# Changing a helical minibinder against a bacterial iron-sulfur protein

The target, a bacterial iron-sulfur protein or a domain of it: MPPIKENVIIYANPDHCLSCHSCELACAVAHSGGHDMIEAIAANLPLHARNKVVSVDGTAMPMQCRQCEDAPCTFACPTGACRQADGQVQIVEQHCIGCKLCVMVCPFGAITVRSETVVEQGACTNRGVAKKCDLCVDWRASTGKTAPACVEACPTKAIRMVDLDAYRIALREARAREIAKSHRHMRVQF

The starting binder, 66 residues long: QLRRILRRQFRYAMRSLRRRKFPHGRKHAIMFLKHEIRMAKLFLKVDKSIRYIIRHLKRQLRRARQ

Predicted structure:
Amino acid sequence: MPPIKENVIIYANPDHCLSCHSCELACAVAHSGGHDMIEAIAANLPLHARNKVVSVDGTAMPMQCRQCEDAPCTFACPTGACRQADGQVQIVEQHCIGCKLCVMVCPFGAITVRSETVVEQGACTNRGVAKKCDLCVDWRASTGKTAPACVEACPTKAIRMVDLDAYRIALREARAREIAKSHRHMRVQF
Amino acid sequence: QLRRILRRQFRYAMRSLRRRKFPHGRKHAIMFLKHEIRMAKLFLKVDKSIRYIIRHLKRQLRRARQ
Repeated sequence: MPPIKENVIIYANPDHCLSCHSCELACAVAHSGGHDMIEAIAANLPLHARNKVVSVDGTAMPMQCRQCEDAPCTFACPTGACRQADGQVQIVEQHCIGCKLCVMVCPFGAITVRSETVVEQGACTNRGVAKKCDLCVDWRASTGKTAPACVEACPTKAIRMVDLDAYRIALREARAREIAKSHRHMRVQF
Repeated sequence: QLRRILRRQFRYAMRSLRRRKFPHGRKHAIMFLKHEIRMAKLFLKVDKSIRYIIRHLKRQLRRARQ
């Protein structure tokens, strides 16, 4: 199948967040290799969320990669493992050397480097690999879901998938309408 | 580990209920409790020792509906 091209972010409305952390568990399960929570737990698969509910000043905010369009992590990556593709920031894990430069430059703290065991010539070695929210592209393809696991799991729908191209068009139209209304009251026309 | 996951999820739920982190009031409390009960029931299939948690959550849901 051709890759899905999306220019989207995951946005969380903190007014609706319950601080239940269900999105973290769902994210971990979606990236575990299991089909669902019961399977992943029964097989004792590692569960590592790629998002984090952060509580500050009495407000809870789910945080994750924002799929930046001029992503500092892509500029910092020495091997090109972290790159802009298909409307998102992708990590090509085969090219990652675990240097953590992307972790240092991410303005959202959205990237971790996690050890993975690699077997080479019969010996086990550990290598750090950068992990971040990937919009659940593989999980969505394998399950038929149209939204990431965190969106699916949120009980109040505080977490949403926002199409930035559509959002920008709507925003420009709304602002143009407001400006046009104000123009009728200008004392000097251009 | 399953028990560690269950303990963490239960702690989050009880903290949320005690701190009243439902800025839209009673409706959100009901939605949260229903969701937590659904999640806990899935864990029953793996660890029946958590049945008391479900009983407690159902009691809280009943109170929230009053």

The binder laid two helices and their connecting loop across a site with two parts. One was built from the target loops carrying D15 to H21 and P155 to T156, with L18 among them. The other was helical, running from target S22 and L25 to the hydrophobic M37, I38 and I41. All structures and binding effects described here were computed, and none was measured in a laboratory.

Each design was made from the best one so far, called the parent sequence.

## H24N

Binder loop residue H24, which hydrogen-bonded to the backbone of target D15 and lay against H16, became asparagine. Our calculations indicated that the change was neutral toward complex formation, and it was not kept. N24 only grazed target H16, suggesting that the histidine's contacts were dispensable.

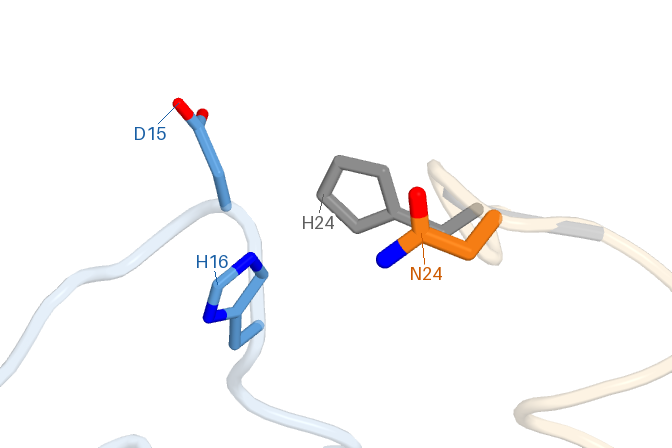
H24N beside target D15 and H16, with the old side chain gray, the new one orange and target residues blue. Throughout, dashed lines are the polar contacts of just the one model drawn; the text goes by what most predictions agree on, which may be fewer bonds.

## H35M

In the second helix, methionine replaced H35, which hydrogen-bonded to target S22 and rested on P155. Predicted binding worsened, so the parent sequence stood. The binder could not be placed reliably, perhaps because a flexible thioether substituted poorly for a flat, polar ring.

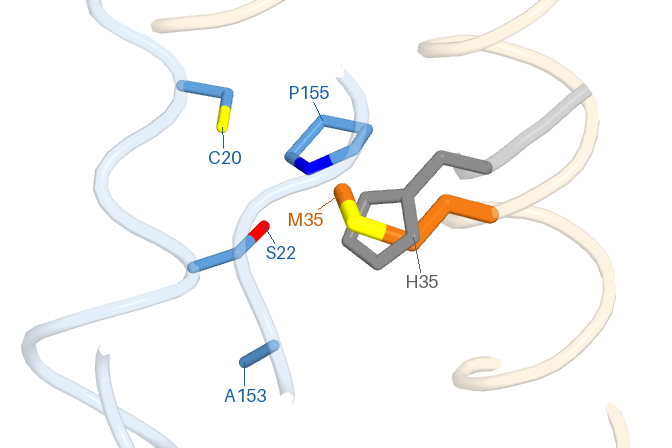
H35M with target C20, S22, A153 and P155.

## F43E

Binder F43, which covered target M37 and I41, became glutamate. The computed effect was unfavorable for binding, and F43 stayed. No dependable complex emerged; a carboxylate was probably costly to bury against this hydrophobic patch.

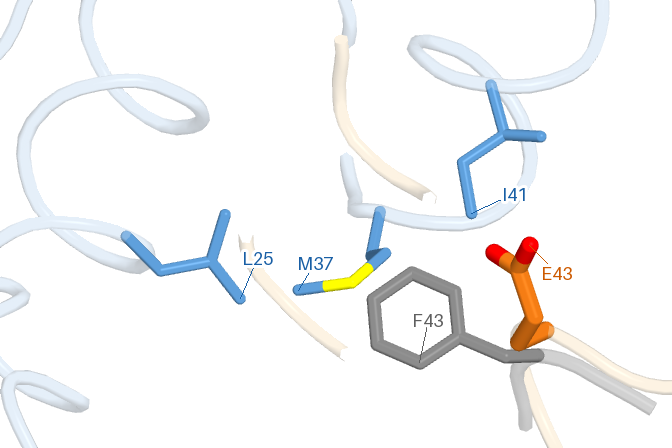
F43E with target L25, M37 and I41.

## Y12R and H24N

This design paired H24N with arginine in place of Y12, a first-helix residue lying against target H21. The pair was evaluated for binding, and the prediction was neutral, so neither was kept. R12 still met target H21, while N24 brushed D15 and H16. An aromatic ring was apparently optional at position 12.

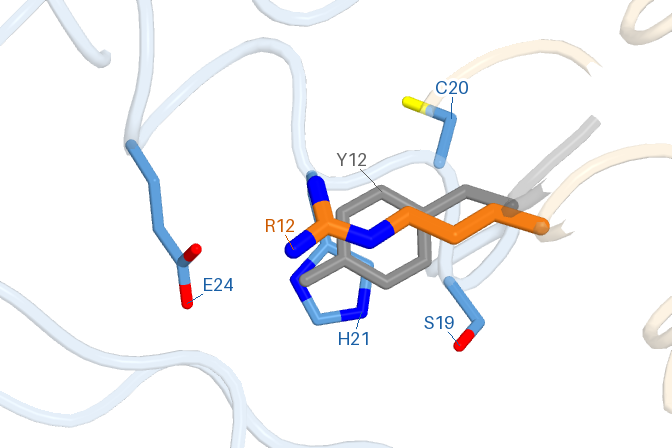
Y12R with target S19, C20, H21 and E24.

## V46Y

Binder V46, touching target I38 from the second helix, became tyrosine. Our calculations indicated that this favored complex formation, and the design became the parent sequence.

Y46 also met I38, plausibly covering more of it, but contacts changed far away too. Binder Q9 gained a hydrogen bond to target S22, and binder A13 and S16 settled against target L18. Meanwhile binder H24 and H35 lost their hydrogen bonds to target D15 and S22, and binder H28 left L18. Some of the gain may have come from this reseating.

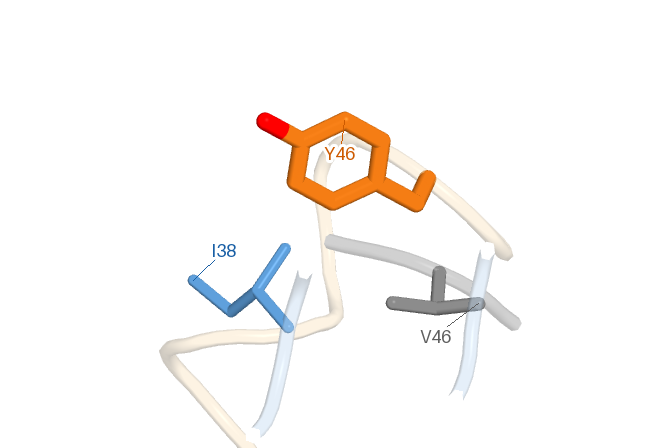
V46Y with target I38, the old binder laid onto the new pose.

## Y12I and A13M

Binder Y12, against target H21, became isoleucine, and A13, against target L18, became methionine. Predicted binding worsened sharply, and both were dropped. No convincing arrangement was found. Methionine may have crowded L18, or isoleucine may have fallen short of H21; this design could not separate the two.

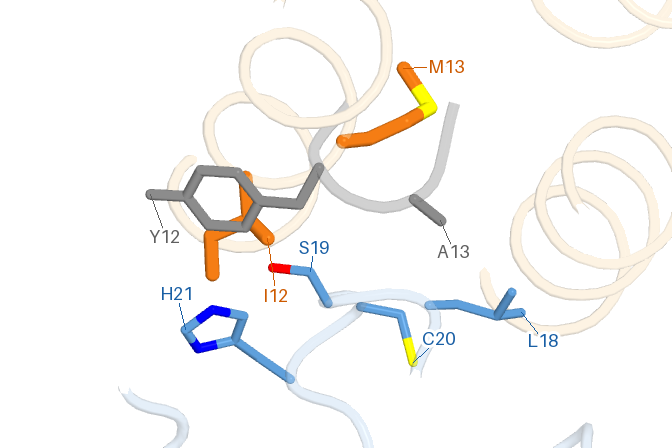
Y12I and A13M with target L18, S19, C20 and H21.

## A13V

Here only A13 changed, its methyl group against target L18 giving way to valine. The modelled effect on binding was strongly unfavorable, and alanine stayed. The complex was left undefined. The likely reading was that the first helix sat too close to the target loop to accommodate more bulk.

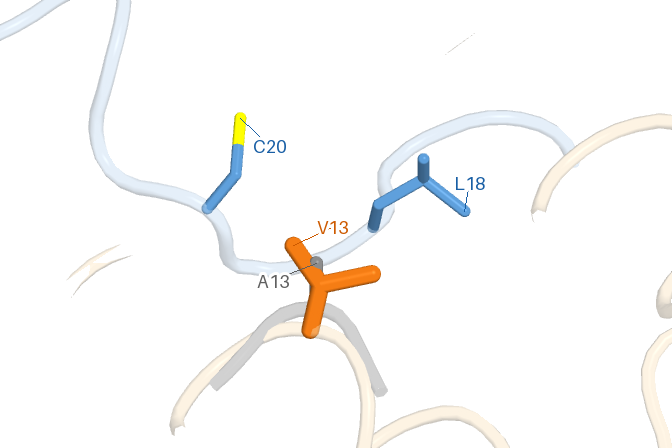
A13V with target L18 and C20.

## L2I

Binder L2, which only skimmed target I41, became isoleucine. On evaluation, the binding prediction was unfavorable, and leucine remained. The binder's position became uncertain, which so slight a contact did not explain.

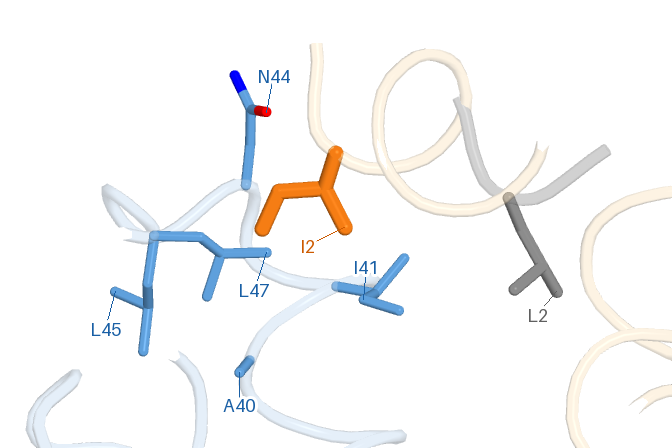
L2I laid onto the earlier pose, with target A40, I41, N44, L45 and L47.

## H28M

Methionine replaced binder H28, which touched both target loops, at H16 and T156. Our calculations indicated that this strongly disfavored complex formation, and it was discarded. No reliable binding geometry resulted. A long, flexible chain may have fitted poorly between the loops.

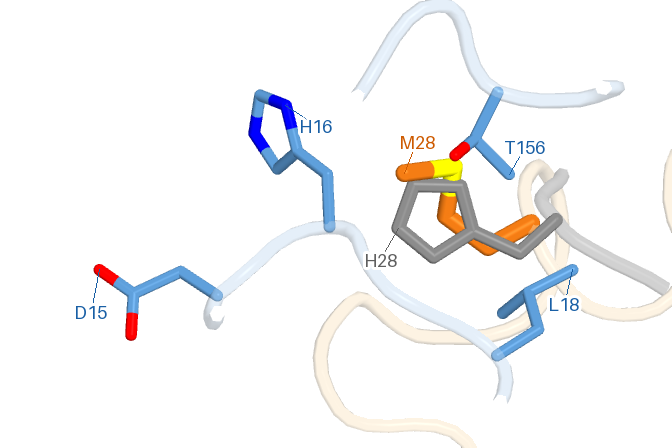
H28M with target D15, H16, L18 and T156.

## F22K

Binder loop residue F22, lying over target D15 and L18, became lysine. Binding was predicted to worsen, so F22 stayed. The binder found no clear placement. Any attraction between lysine and D15 apparently failed to make up for losing the ring against L18.

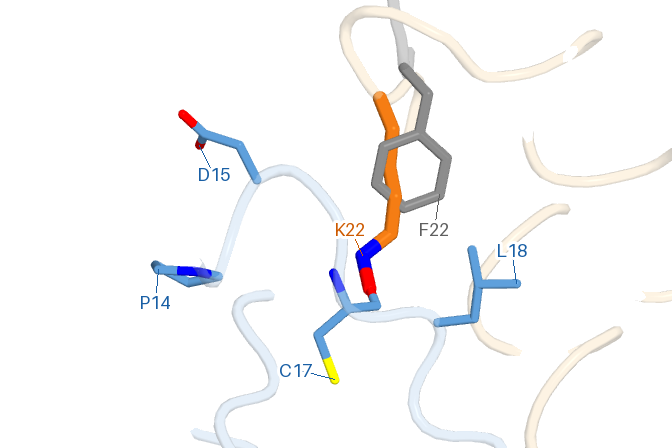
F22K with target P14, D15, C17 and L18.

## G25A

G25, at the start of the binder's second helix, had no persistent target contact and became alanine. The computed effect on binding was strongly favorable, making this the parent sequence.

A25 made no lasting contact either. Elsewhere, binder H35, M39 and F43 stopped packing against target A153, M37 and I41, respectively, so contacts did not explain the gain. Alanine favors a helix more than glycine does, and it may have steadied the binder's own backbone.

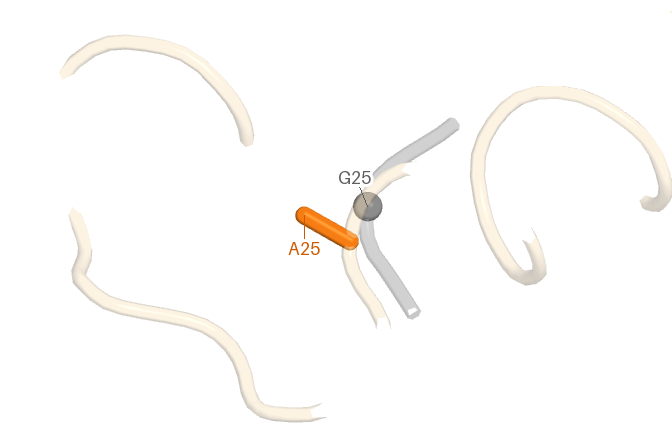
G25A, with no target residue near enough to draw.

## L17K

Binder L17, leaning on target L18 from the first helix, became lysine. The change was assessed for binding, and the prediction was strongly unfavorable, so leucine stayed.

K17 held no contact and the binder shifted. Its A13 and S16 came away from target L18, while its Q1 reached target N44 and L45 and its I5 met target L47. The charge probably disrupted the nonpolar cluster around L18, and the new contacts did not appear to compensate.

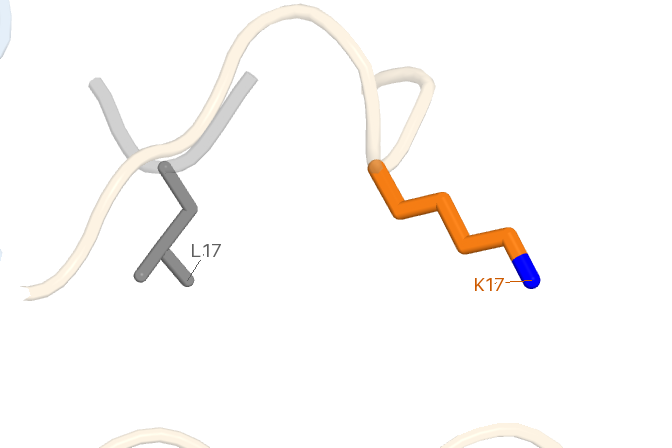
L17K, the old binder laid onto the new pose, with no target residue near enough to draw.

## H35I

Isoleucine replaced binder H35, which now hydrogen-bonded to the backbone of target A153 and still rested on P155. Our calculations indicated that this heavily disfavored complex formation, and it was dropped. No trustworthy complex was obtained. Together with H35M, this suggested a need for histidine's shape or polarity, although its hydrogen-bond partner varied.

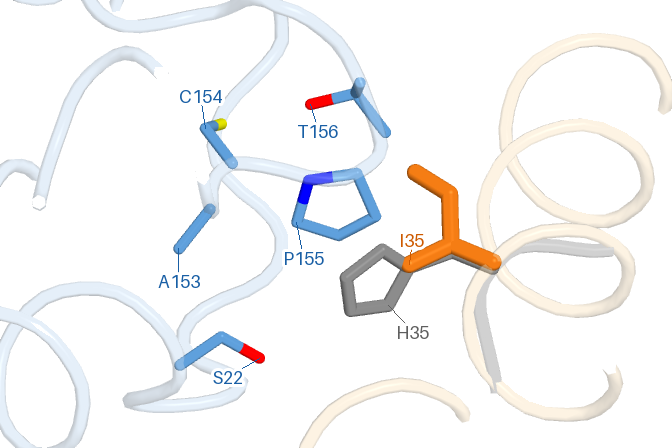
H35I laid onto the earlier pose, with target S22, A153, C154, P155 and T156.

## Q9N

Binder Q9, hydrogen-bonded to target S22, was shortened to asparagine. Predicted binding fell steeply, and glutamine was retained. N9 made only glancing contact with target C20 and S22. With the amide preserved, the likely problem was lost reach, or asparagine's poorer fit in a helix.

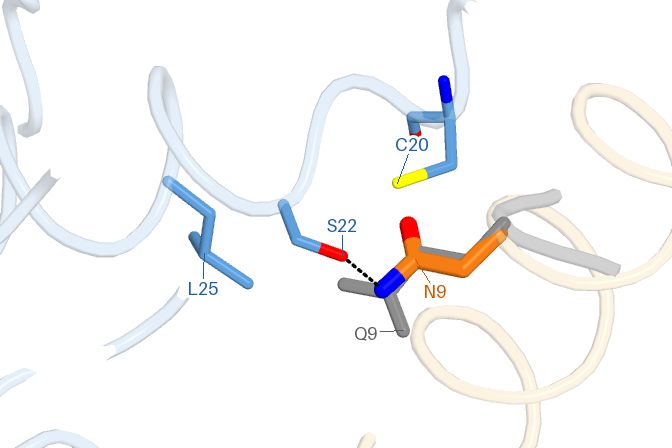
Q9N with target C20, S22 and L25.

## H28L and M39L

Leucine replaced both H28, against target H16 and T156, and M39, by now without a stable target contact. The computed effect was favorable for binding, and the pair entered the parent sequence.

L28 kept the histidine's partners and added target L18. L39 made no regular contact, and binder F22 lost its contact with target C17. Branched leucine may have fitted between the loops better than methionine had. However, neither change was tested alone, and H28M had been tried before G25A.

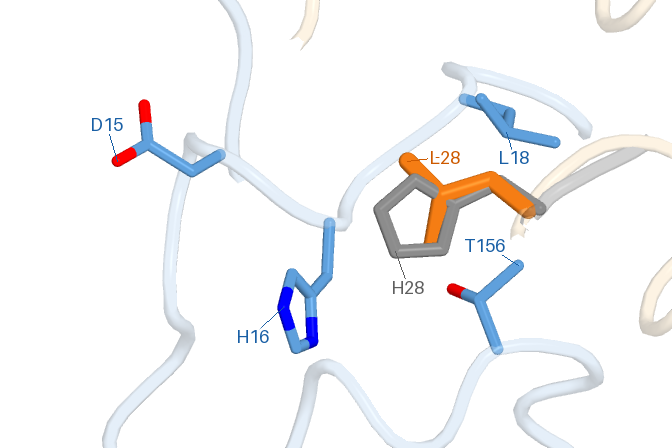
H28L with target D15, H16, L18 and T156.

## Q9V and A13W

Binder Q9, bonded to target S22, became valine, and A13, against target L18, became tryptophan. Evaluated together, they were predicted to be strongly unfavorable for binding and were discarded. The binder had no well-defined position. Valine lacked the amide and tryptophan probably overfilled a tight space, so either could have been responsible.

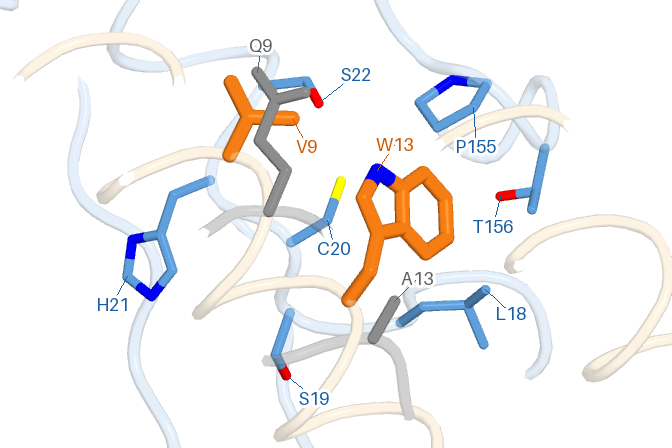
Q9V and A13W laid onto the earlier pose, with target L18 to S22, P155 and T156.

## L44Y and Y46K

Binder L44, without a regular target partner, became tyrosine, and Y46, against target I38, became lysine. Our calculations indicated that the pair was neutral toward complex formation, so the parent sequence stood.

Y44 gained no partner, while K46 still lay against I38, perhaps through its methylene chain. Binder L2 lost contact with I38, and binder Q9 lost its hydrogen bond to target S22, suggesting that this bond alone did not account for glutamine's value.

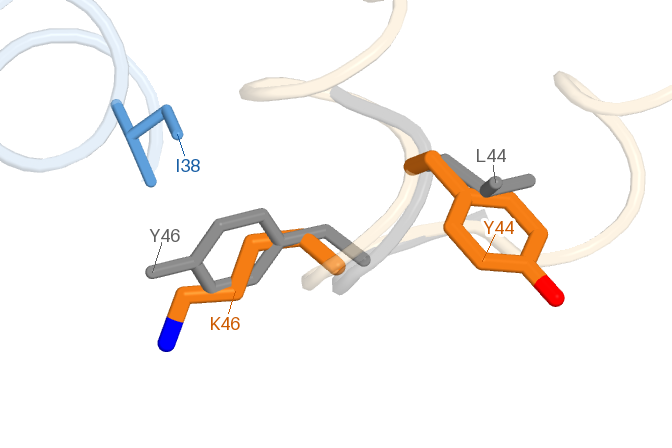
L44Y and Y46K with target I38.

## R8M

First-helix R8, which made no sustained target contact, became methionine. Predicted binding held, and the change was not kept. M8 did not engage the target either, so the charge here seemed to matter little.

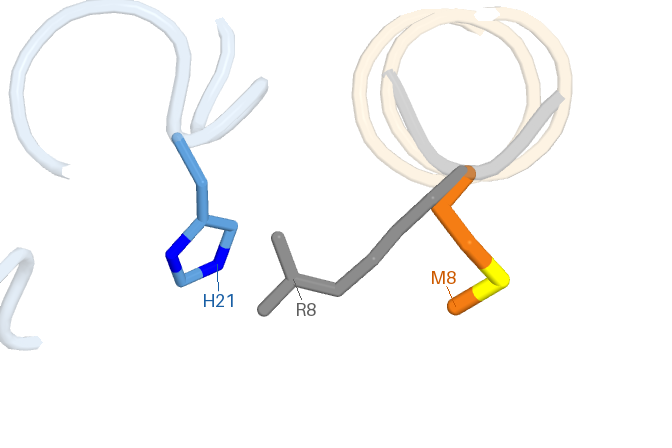
R8M with target H21.

## The final design and what the target wanted

The best design carried G25A, H28L, M39L and V46Y. It was predicted to bind far better than the start, with a confidently modelled interface.

Its sequence: QLRRILRRQFRYAMRSLRRRKFPHARKLAIMFLKHEIRLAKLFLKYDKSIRYIIRHLKRQLRRARQ

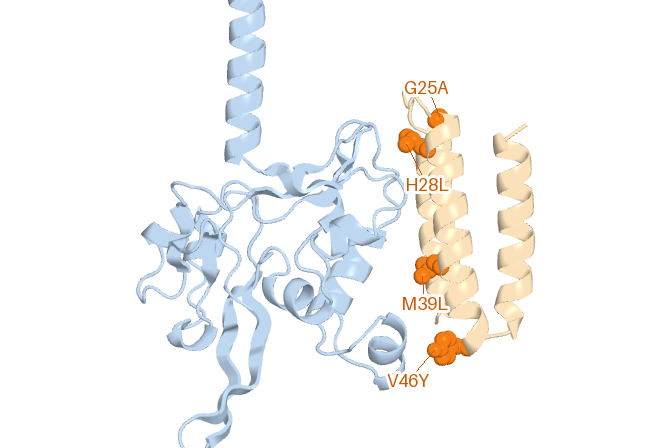
The final complex, with the target pale blue, the binder pale orange and side chains that differ from the start as orange spheres.

The predictions favored a close, largely nonpolar enclosure of target L18, formed by binder A13, S16, L17, F22, L28 and F32. Alanine suited position 13, and leucine at 28, favored together with L39, spanned both target loops. Around this cluster, binder S16 hydrogen-bonded to target L18 and S19, and binder R20 to the backbone of target P14, C17 and G58, though S16, R20 and F32 were never varied.

Near target S22 and P155, the predictions favored glutamine at binder position 9 and histidine at 35. Against target M37 and I38, they favored phenylalanine at 43 and a side chain longer than valine at 46. They also preferred alanine to glycine at 25, and leucine to isoleucine at 2.

The changes they argued against were lysine at 17 or 22, glutamate at 43, extra bulk at 13, a shorter side chain at 9, methionine at 28, and an aliphatic replacement for H35.